A tryptophan on the target's surface offers a binder a broad aromatic face, in a site that is also rich in lysine and arginine. The target is a bacterial protein containing a type IV restriction endonuclease Mrr domain, and the binder is a 71-residue minibinder. Nothing here is measured: structures and binding outcomes alike are computational predictions.

Target sequence: MTAPIPSSAKKHKTGQPFRNAASFGKRIEYWIIGEMLKEGLDVYVPLVDDDAIDAVIRRKDGTFITVQIKARSKNVGERTAALFAAIPHELRDNYWFVFYSERMNMKWIMTSDEFIENSHQNMSGKNKDKRSIWFNGRKKDKATGKMIEYCKKQFEKYIAPDYRRLKSNP

Starting binder sequence: QSEEYRAYAKDQGRFAIKNMFDDDDVKKVELLAPYIDEEDGILYFRARVTDKDGNTSIENEPIDLDDDFYR

Folding the sequences together gives this model.
């Protein structure tokens, strides 16, 4: 039926604490919303998920922004720890992404405009016109001599240790 | 495996090669035949990576075929 499944693929289907990718993503989405609430953001969740919005935030000036949350499991390889692929997206006003790498324990917050400027757009095939963004590389850690994941310089300004960018007016 | 999935894998392979040369330890990247798990929506990107010391390794990395699988 299929080619032999690599050892890493079996970890995604068997012996893993998460049952499937959708379960992982939804659990992280709720966790991130909880963090937003703990930081004092006014967060609302759409009843139906048909417009690529996971959360809506009311700012103090009464305006609203919309947020899509993307997560990548720690059970992926080190080189792709913060690769977010196959994202359908066109420019949207007042629209933000929160990207979370579980392996790196790191988040990036970007506007729609920033995501378009910094992402790769697929030119052909199944996911033509969808976008991918790859926040991490690998480098030698001088303290240990081992290769570690790091945020590429291009994306350092989007690293989000908190959610203040979502809280402030643009 | 459909021709559209193979085209996607090729495009993602080119993107991956470009990104892997940002790493300090990479000298060469050779794309290998991908494995596509349509049921779980996963493309296993496969490559042979040669480091600057001449050591090789096989990378086998899960990549979303569709946005809905790694959310």
């Amino acid at each position: 039926m299929t080619a032999p499944i690599p050892s890493s693929a079996k970890k995604h289907k068997t012996g893993q604490p998460f049952r499937n990718a959708a379960s992982f993503g939804k659990r992280i989405e709720y966790w991130i919303i909880g963090e937003m609430l703990k930081e004092g953001l006014d967060v609302y969740v759409p009843l139906v998920d048909d417009d690529a919005i996971d959360a809506v935030i009311r700012r103090k000036d009464g305006t609203f922004i919309t947020v899509q949350i993307k997560a990548r499991s720690k059970n992926v390889g080190e080189r792709t720890a913060a690769l977010f692929a196959a994202i359908p997206h066109e420019l949207r006003d007042n629209y933000w992404f929160v990207f979370y790498s579980e392996r790196m324990n790191m988040k990036w917050i970007m506007t729609s405009d920033e995501f378009i400027e910094n992402s790769h757009q697929n030119m052909s095939g199944k996911n033509k016109d969808k976008r991918s963004i790859w926040f991490n590389g690998r480098k030698k850690d001088k303290a240990t001599g081992k290769m570690i994941e790091y945020c590429k310089k291009q994306f350092e300004k989007y690293i989000a240790p908190d959610y203040r960018r979502l809280k402030s007016n643009p | 495996q459909s021709e559209e999935y193979r085209a996607y894998a090729k495009d993602q392979g080119r993107f991956a090669i470009k990104n892997m040369f940002d790493d300090d330890d990479v000298k060469k990247v050779e794309l290998l035949a991908p494995y596509i798990d349509e049921e779980d929506g996963i493309l296993y990107f496969r490559a042979r990576v040669t480091d600057k010391d001449g050591n090789t390794s096989i990378e086998n990395e899960p990549i979303d075929l569709d946005d809905d699988f790694y959310r």

At the start, the binder's first helix lays Phe15, Ala16 and Asn19 against that tryptophan, target Trp134, while acidic binder residues pair with the target's positive charges. Each trial makes one or more swaps in the parent, meaning the best binder so far.

Are threonine in place of Asp25, alanine in place of Ile63 and lysine in place of Leu65 together a gain or a loss? A predicted loss. In the parent, Asp25 forms a salt bridge with target Arg79, Ile63 rests against target Leu83, and Leu65 makes a backbone hydrogen bond to target Asn127. The variant has no reliable modelled position, and no single swap can be blamed.

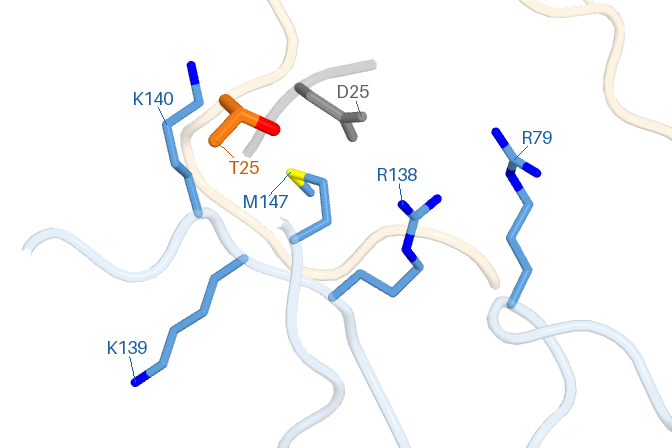
Threonine in place of Asp25 near target Arg79 and Met147, with the old side chain gray, the new one orange and target residues blue. Each close-up shows one of several predicted models, with close polar atoms joined by dashes; a bond that most other predictions lack is treated as absent in the text.

Good or bad for binding: tyrosine in place of Glu4, tryptophan in place of Asn19 and threonine in place of Asp67? Bad, by prediction. The parent's Glu4 meets target Lys126, Asn19 hydrogen-bonds to target Lys152, and Asp67 pairs with target Lys70. The new contacts are uncertain, but added bulk on the helix or lost charge in the loop could be responsible.

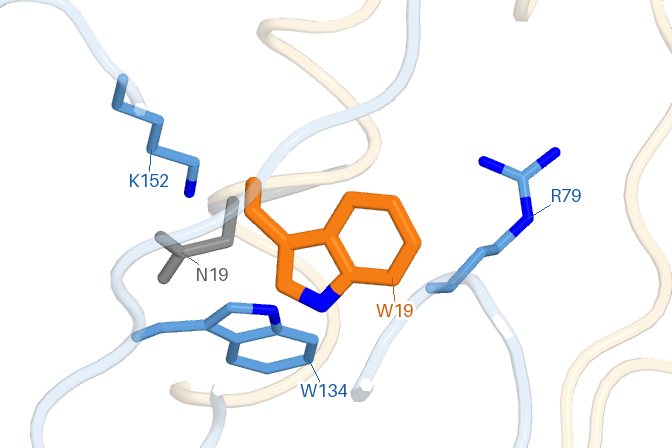
Tryptophan in place of Asn19, laid onto the parent's pose beside target Arg79, Trp134 and Lys152.

What does tyrosine in place of Asp64 do to the strength of the complex? It is predicted to weaken it. This loop aspartate only grazes target Ala85, Ala86 and Asn127, yet the variant cannot be placed with confidence. Such faint contacts do not explain the loss.

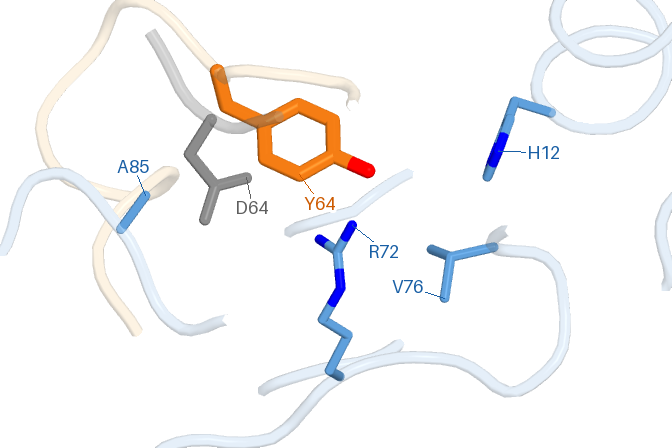
Tyrosine in place of Asp64, overlaid on the parent's pose with target Arg72, Val76 and Ala85.

Should aspartate in place of Glu4, leucine in place of Asn19 and alanine in place of Val49 go forward? No; they are expected to undermine binding. Leucine's side chain cannot reproduce the hydrogen bond from Asn19 to target Lys152, which may matter. However, the other swaps shorten side chains near target Lys126 and Arg79, and the variant's pose is unresolved.

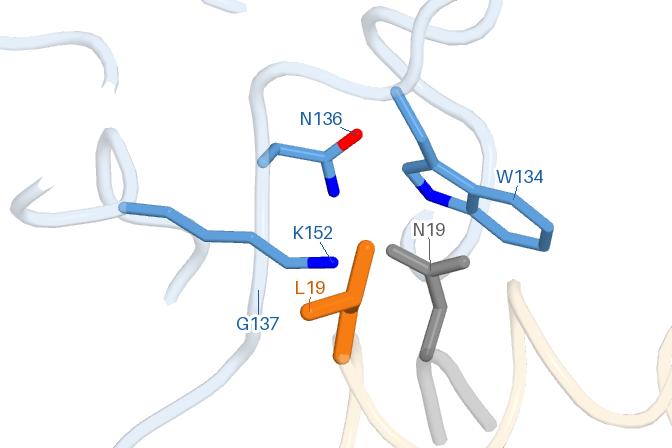
Leucine in place of Asn19, set on the parent's pose near target Trp134, Asn136 and Lys152.

Do valine in place of Asp11, isoleucine in place of Tyr35 and glutamate in place of Asp66 help or hurt? They hurt predicted binding. Asp11 hydrogen-bonds to the backbone of target Met123, Tyr35 hardly reaches the target, and Asp66 pairs with target Lys126. Valine has no polar side chain and glutamate carries its charge farther out, but no dependable structure shows which matters.

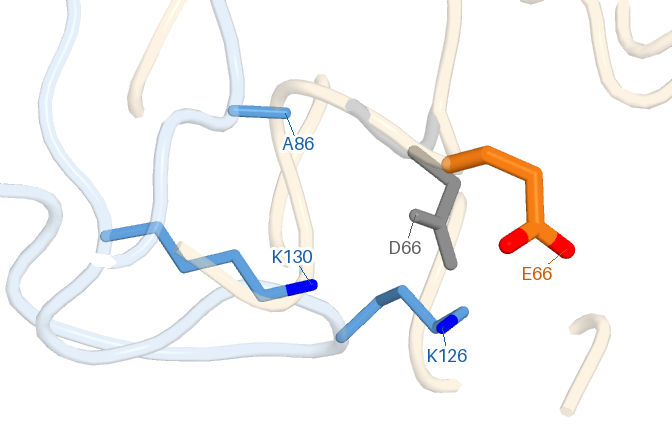
Glutamate in place of Asp66, laid onto the parent's pose with target Ala86, Lys126 and Lys130.

What happens to binding with valine in place of Glu61? It likely goes down, as computed. From the binder's fourth strand, Glu61 hydrogen-bonds to target Thr80 and the backbone of target Gly77. A short hydrocarbon side chain can do neither, which may be why no clear pose emerges.

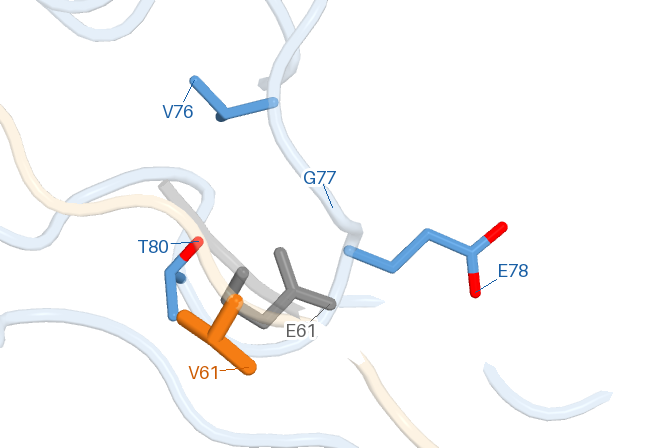
Valine in place of Glu61, overlaid on the parent's pose beside target Gly77 and Thr80.

Is tyrosine in place of Asp23 a gain or a loss? A large predicted gain, and this variant becomes the parent. The loop aspartate pairs with target Arg79 and hydrogen-bonds to the backbone of target Arg138; tyrosine gives up those bonds and lies against target Arg138 and Met147, whose long side chains plausibly suit a ring.

The pose also shifts. Binder Glu4 gains a hydrogen bond to the backbone of target Gly125, and binder Tyr8 settles against target Ser124 and Gly125, while binder Asp25 and Glu59 lose contacts with target Arg79. The benefit may therefore come partly from reseating the helix.

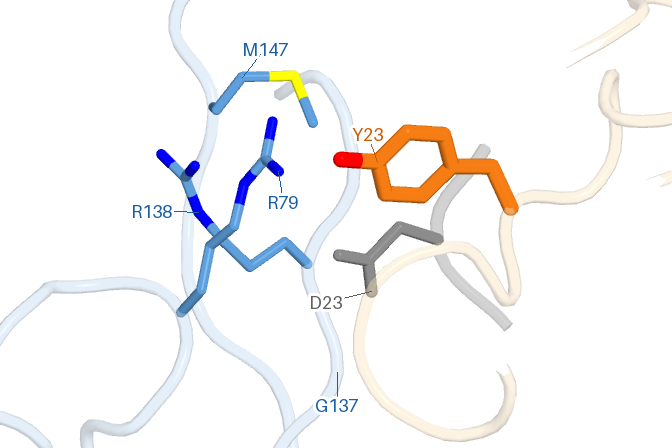
Tyrosine in place of Asp23, with target Arg79, Arg138 and Met147.

Good or bad for binding: valine in place of Asn19? Very bad, the prediction says. Asn19 leans on target Trp134 and Lys152 and hydrogen-bonds to the lysine, whereas the variant finds no convincing placement. Valine lacks the amide, and its branched shape is less favorable in a helix; either could contribute.

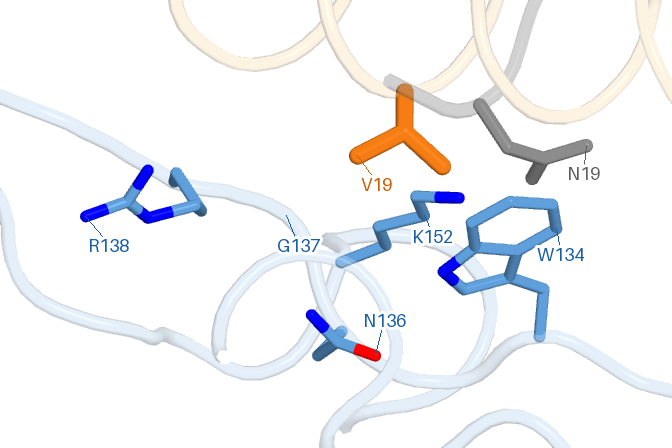
Valine in place of Asn19, set on the parent's pose near target Trp134 and Lys152.

What does serine in place of Asp11 do to the complex? It greatly weakens it in the model. In this parent, Asp11 hydrogen-bonds from the helix to target His120. The variant's contacts are unknown, but serine is shorter and uncharged, suggesting that polarity alone is not enough here.

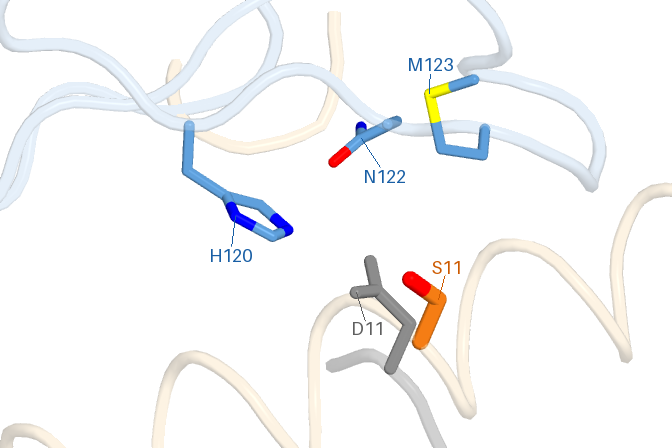
Serine in place of Asp11, laid onto the parent's pose with target His120, Asn122 and Met123.

Should glutamate in place of Tyr5 be kept? No; it is predicted to undermine binding severely. Tyr5 extends from the helix to cover target Gly125, and the variant has no trustworthy pose. Glycine leaves the backbone exposed, a surface that probably suits a flat ring better than a flexible acid.

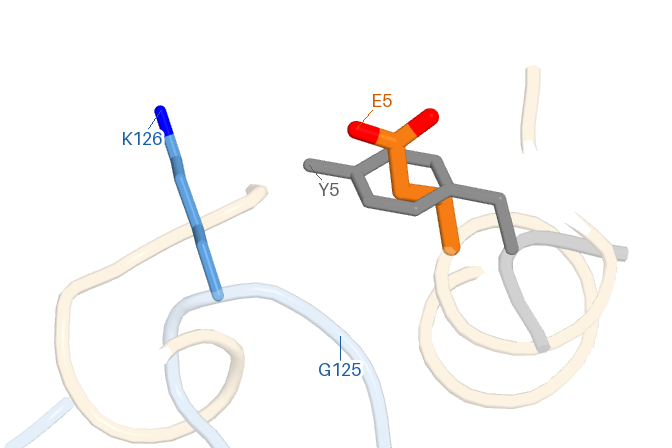
Glutamate in place of Tyr5, overlaid on the parent's pose beside target Gly125 and Lys126.

Do glutamate in place of Asp40, tyrosine in place of Asp64 and serine in place of Tyr70 help or hurt? They hurt predicted binding badly. Neither loop aspartate has a lasting target contact in the parent, while Tyr70 rests on target Val76. Losing that ring may cost something, but with the pose undetermined, the swaps' effects cannot be separated.

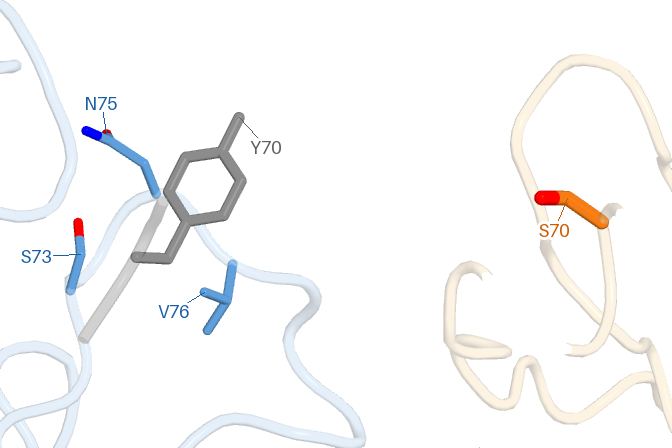
Serine in place of Tyr70, set on the parent's pose near target Ser73, Asn75 and Val76.

What happens to binding with glutamate in place of Asp40, alanine in place of Ile63 and tyrosine in place of Asp64? It is expected to fall sharply. Of these residues, only Ile63 steadily touches the target, reaching from the fourth strand to target Trp134. Alanine may leave a hydrophobic gap, though the swap is not isolated and the variant's structure is uncertain.

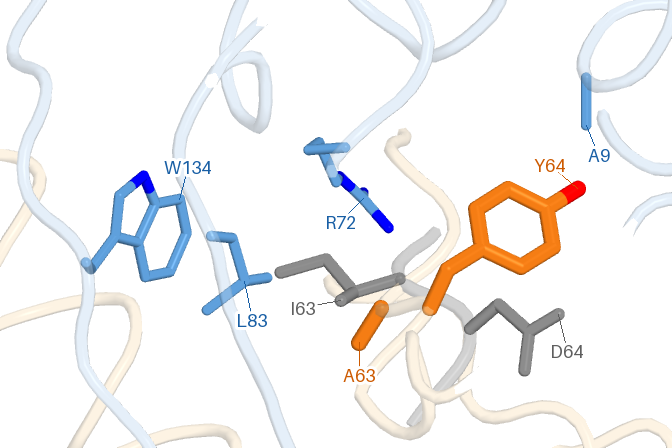
Tyrosine in place of Asp64 and alanine in place of Ile63, with target Arg72, Leu83 and Trp134.

Are tryptophan in place of Tyr8, glutamate in place of Gly41 and serine in place of Tyr70 a gain or a loss? A large computed loss. Tryptophan spreads along the target loop from Ser124 to Asn127, but lacks the hydrogen bonds Tyr8 makes there. Glu41 gains a salt bridge to target Lys126, while binder Asp66 loses its bonds to that lysine and target Asn127. Ser70 gives up the packing against target Val76. The new contacts apparently fail to repay the old ones.

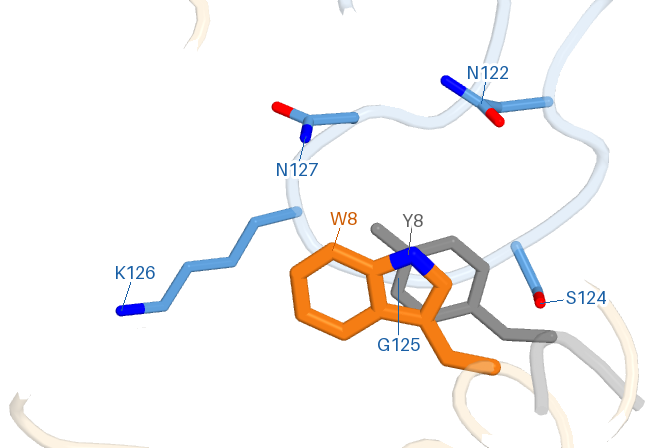
Tryptophan in place of Tyr8, with target Asn122 and Ser124 through Asn127.

Good or bad for binding: glutamine in place of Ala7, isoleucine in place of Ala16 and phenylalanine in place of Ile63? Very bad, as modelled. Ala7 only brushes target Ser124, but Ala16 and Ile63 already fit against target Trp134. Enlarging both may crowd the tryptophan, although no firm pose confirms this.

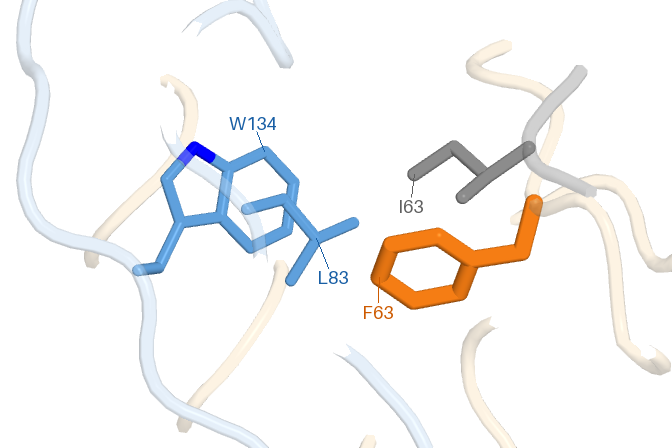
Phenylalanine in place of Ile63, laid onto the parent's pose beside target Leu83 and Trp134.

What do glutamate in place of Pro62, aspartate in place of Phe69 and serine in place of Tyr70 do to the complex? They are predicted to strengthen it, and all three pass into the new parent. Phe69 scarcely meets target Ala21, whereas Asp69 forms a salt bridge with target Lys70. The pose shifts, and binder Asp68 pairs with target Arg72. Position 62 has no stable contact before or after, and Ser70 lets go of target Val76. Better charge matching is a plausible explanation, though no swap is tested alone.

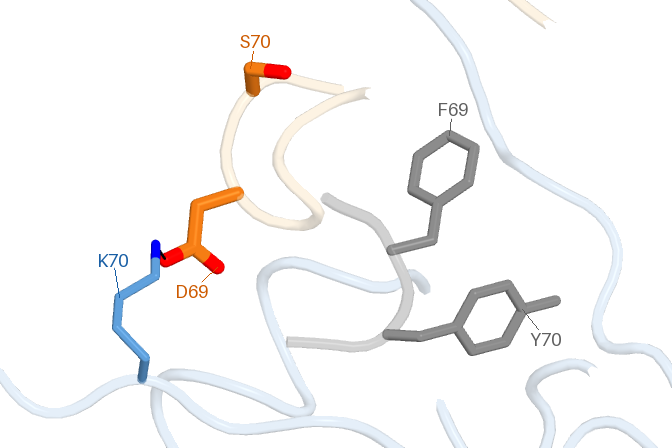
Serine in place of Tyr70 and aspartate in place of Phe69 near target Lys70, with the earlier binder laid onto the variant's pose.

Should glutamate in place of Tyr8, aspartate in place of Tyr23 and tyrosine in place of Asp64 go forward? They are optional; predicted binding is about the same, so the parent stays. Glu8 preserves the hydrogen bonds to target Ser124 and Asn127 and adds one to the backbone of target Lys126, though binder Asp66 loses its hold on that loop. Tyr23 has no persistent contact in this parent, which may make it easier to replace, and Asp23 and Tyr64 only skim the target.

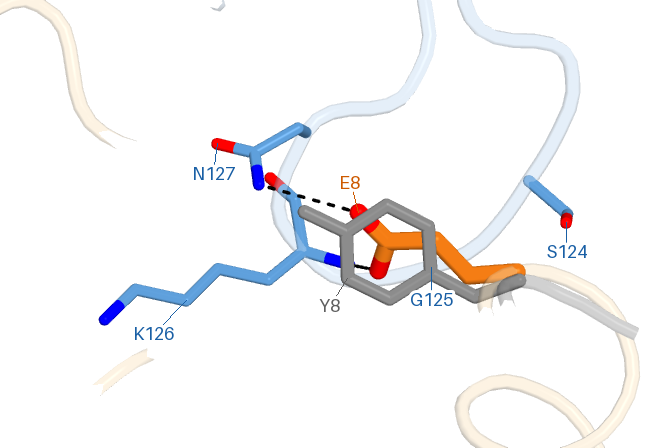
Glutamate in place of Tyr8, beside target Ser124, Gly125, Lys126 and Asn127.

Do tryptophan in place of Tyr8, isoleucine in place of Thr50 and tyrosine in place of Asp64 help or hurt? They hurt, by prediction. Tryptophan again covers the target loop without the hydrogen bonds of Tyr8, while positions 50 and 64 make little or no contact. The binder shifts, and its Asp68 and Asp69 lose their salt bridges to target Arg72 and Lys70. Either set of lost bonds could explain the decline.

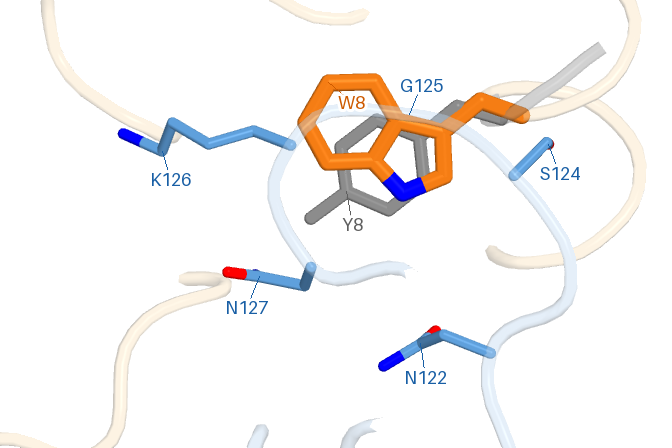
Tryptophan in place of Tyr8, near target Asn122, Ser124, Lys126 and Asn127.

What happens to binding with leucine in place of Ala7, methionine in place of Phe15 and glutamate in place of Asp67? It is predicted to drop steeply. Phe15 nestles among target Leu83, His120, Ser132 and Trp134, where a flexible methionine may be a poor substitute for a ring. Lengthening Asp67 could also disturb its pairing with target Lys70, and leucine adds bulk near target Ser124. The variant's placement is too uncertain to decide.

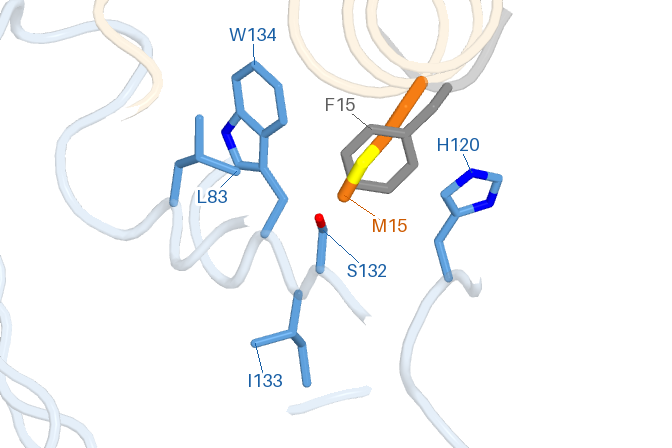
Methionine in place of Phe15, among target Leu83, His120, Ser132 and Trp134.

The best design overall carries tyrosine in place of Asp23, glutamate in place of Pro62, aspartate in place of Phe69 and serine in place of Tyr70. It is predicted to bind far better than the start, and its interface is modelled with confidence.

Final binder sequence: QSEEYRAYAKDQGRFAIKNMFDYDDVKKVELLAPYIDEEDGILYFRARVTDKDGNTSIENEEIDLDDDDSR

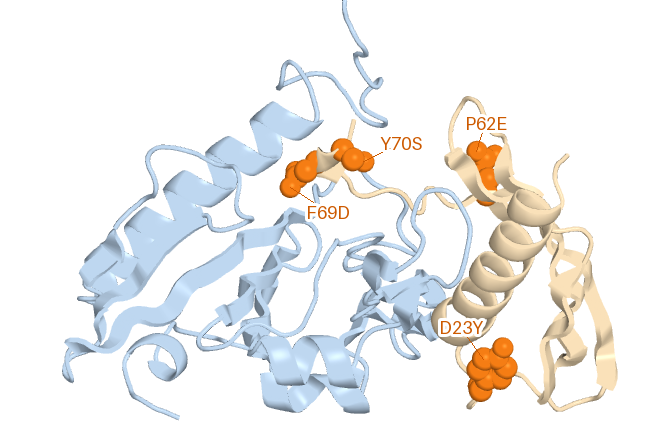
The whole final complex, with the target pale blue, the binder pale orange and side chains that differ from the start as orange spheres.

The predictions favor a binder helix that brings hydrophobic side chains, Phe15 and Met20, to target Trp134 and surrounds them with well-placed polar groups. Binder Asp11 hydrogen-bonds to target His120, Gln12 to target Asn122 and Asn19 to target Lys152. Along the target loop from Ser124 to Asn127, they favor tyrosine over glutamate at binder position 5, and a residue at position 8 that both packs and keeps its hydrogen bonds, whether tyrosine or possibly glutamate.

They also favor acids facing the target's positive charges: binder Glu59 and Glu61 at target Arg79, Asp66 at target Lys126, Asp67 and Asp69 at target Lys70, and Asp68 at target Arg72. Tyrosine at binder position 23 brings a large predicted gain on arrival, but may be dispensable once the pose moves again.

The clearest swaps to avoid, each unfavorable alone in the predictions, are glutamate in place of Tyr5, serine in place of Asp11, and valine in place of Asn19 or Glu61. Tyrosine in place of Asp64 also loses alone, though one combination tolerates it. Tryptophan at position 8 and resizing the binder residues around target Trp134 look unfavorable too, but that evidence comes only from combined swaps.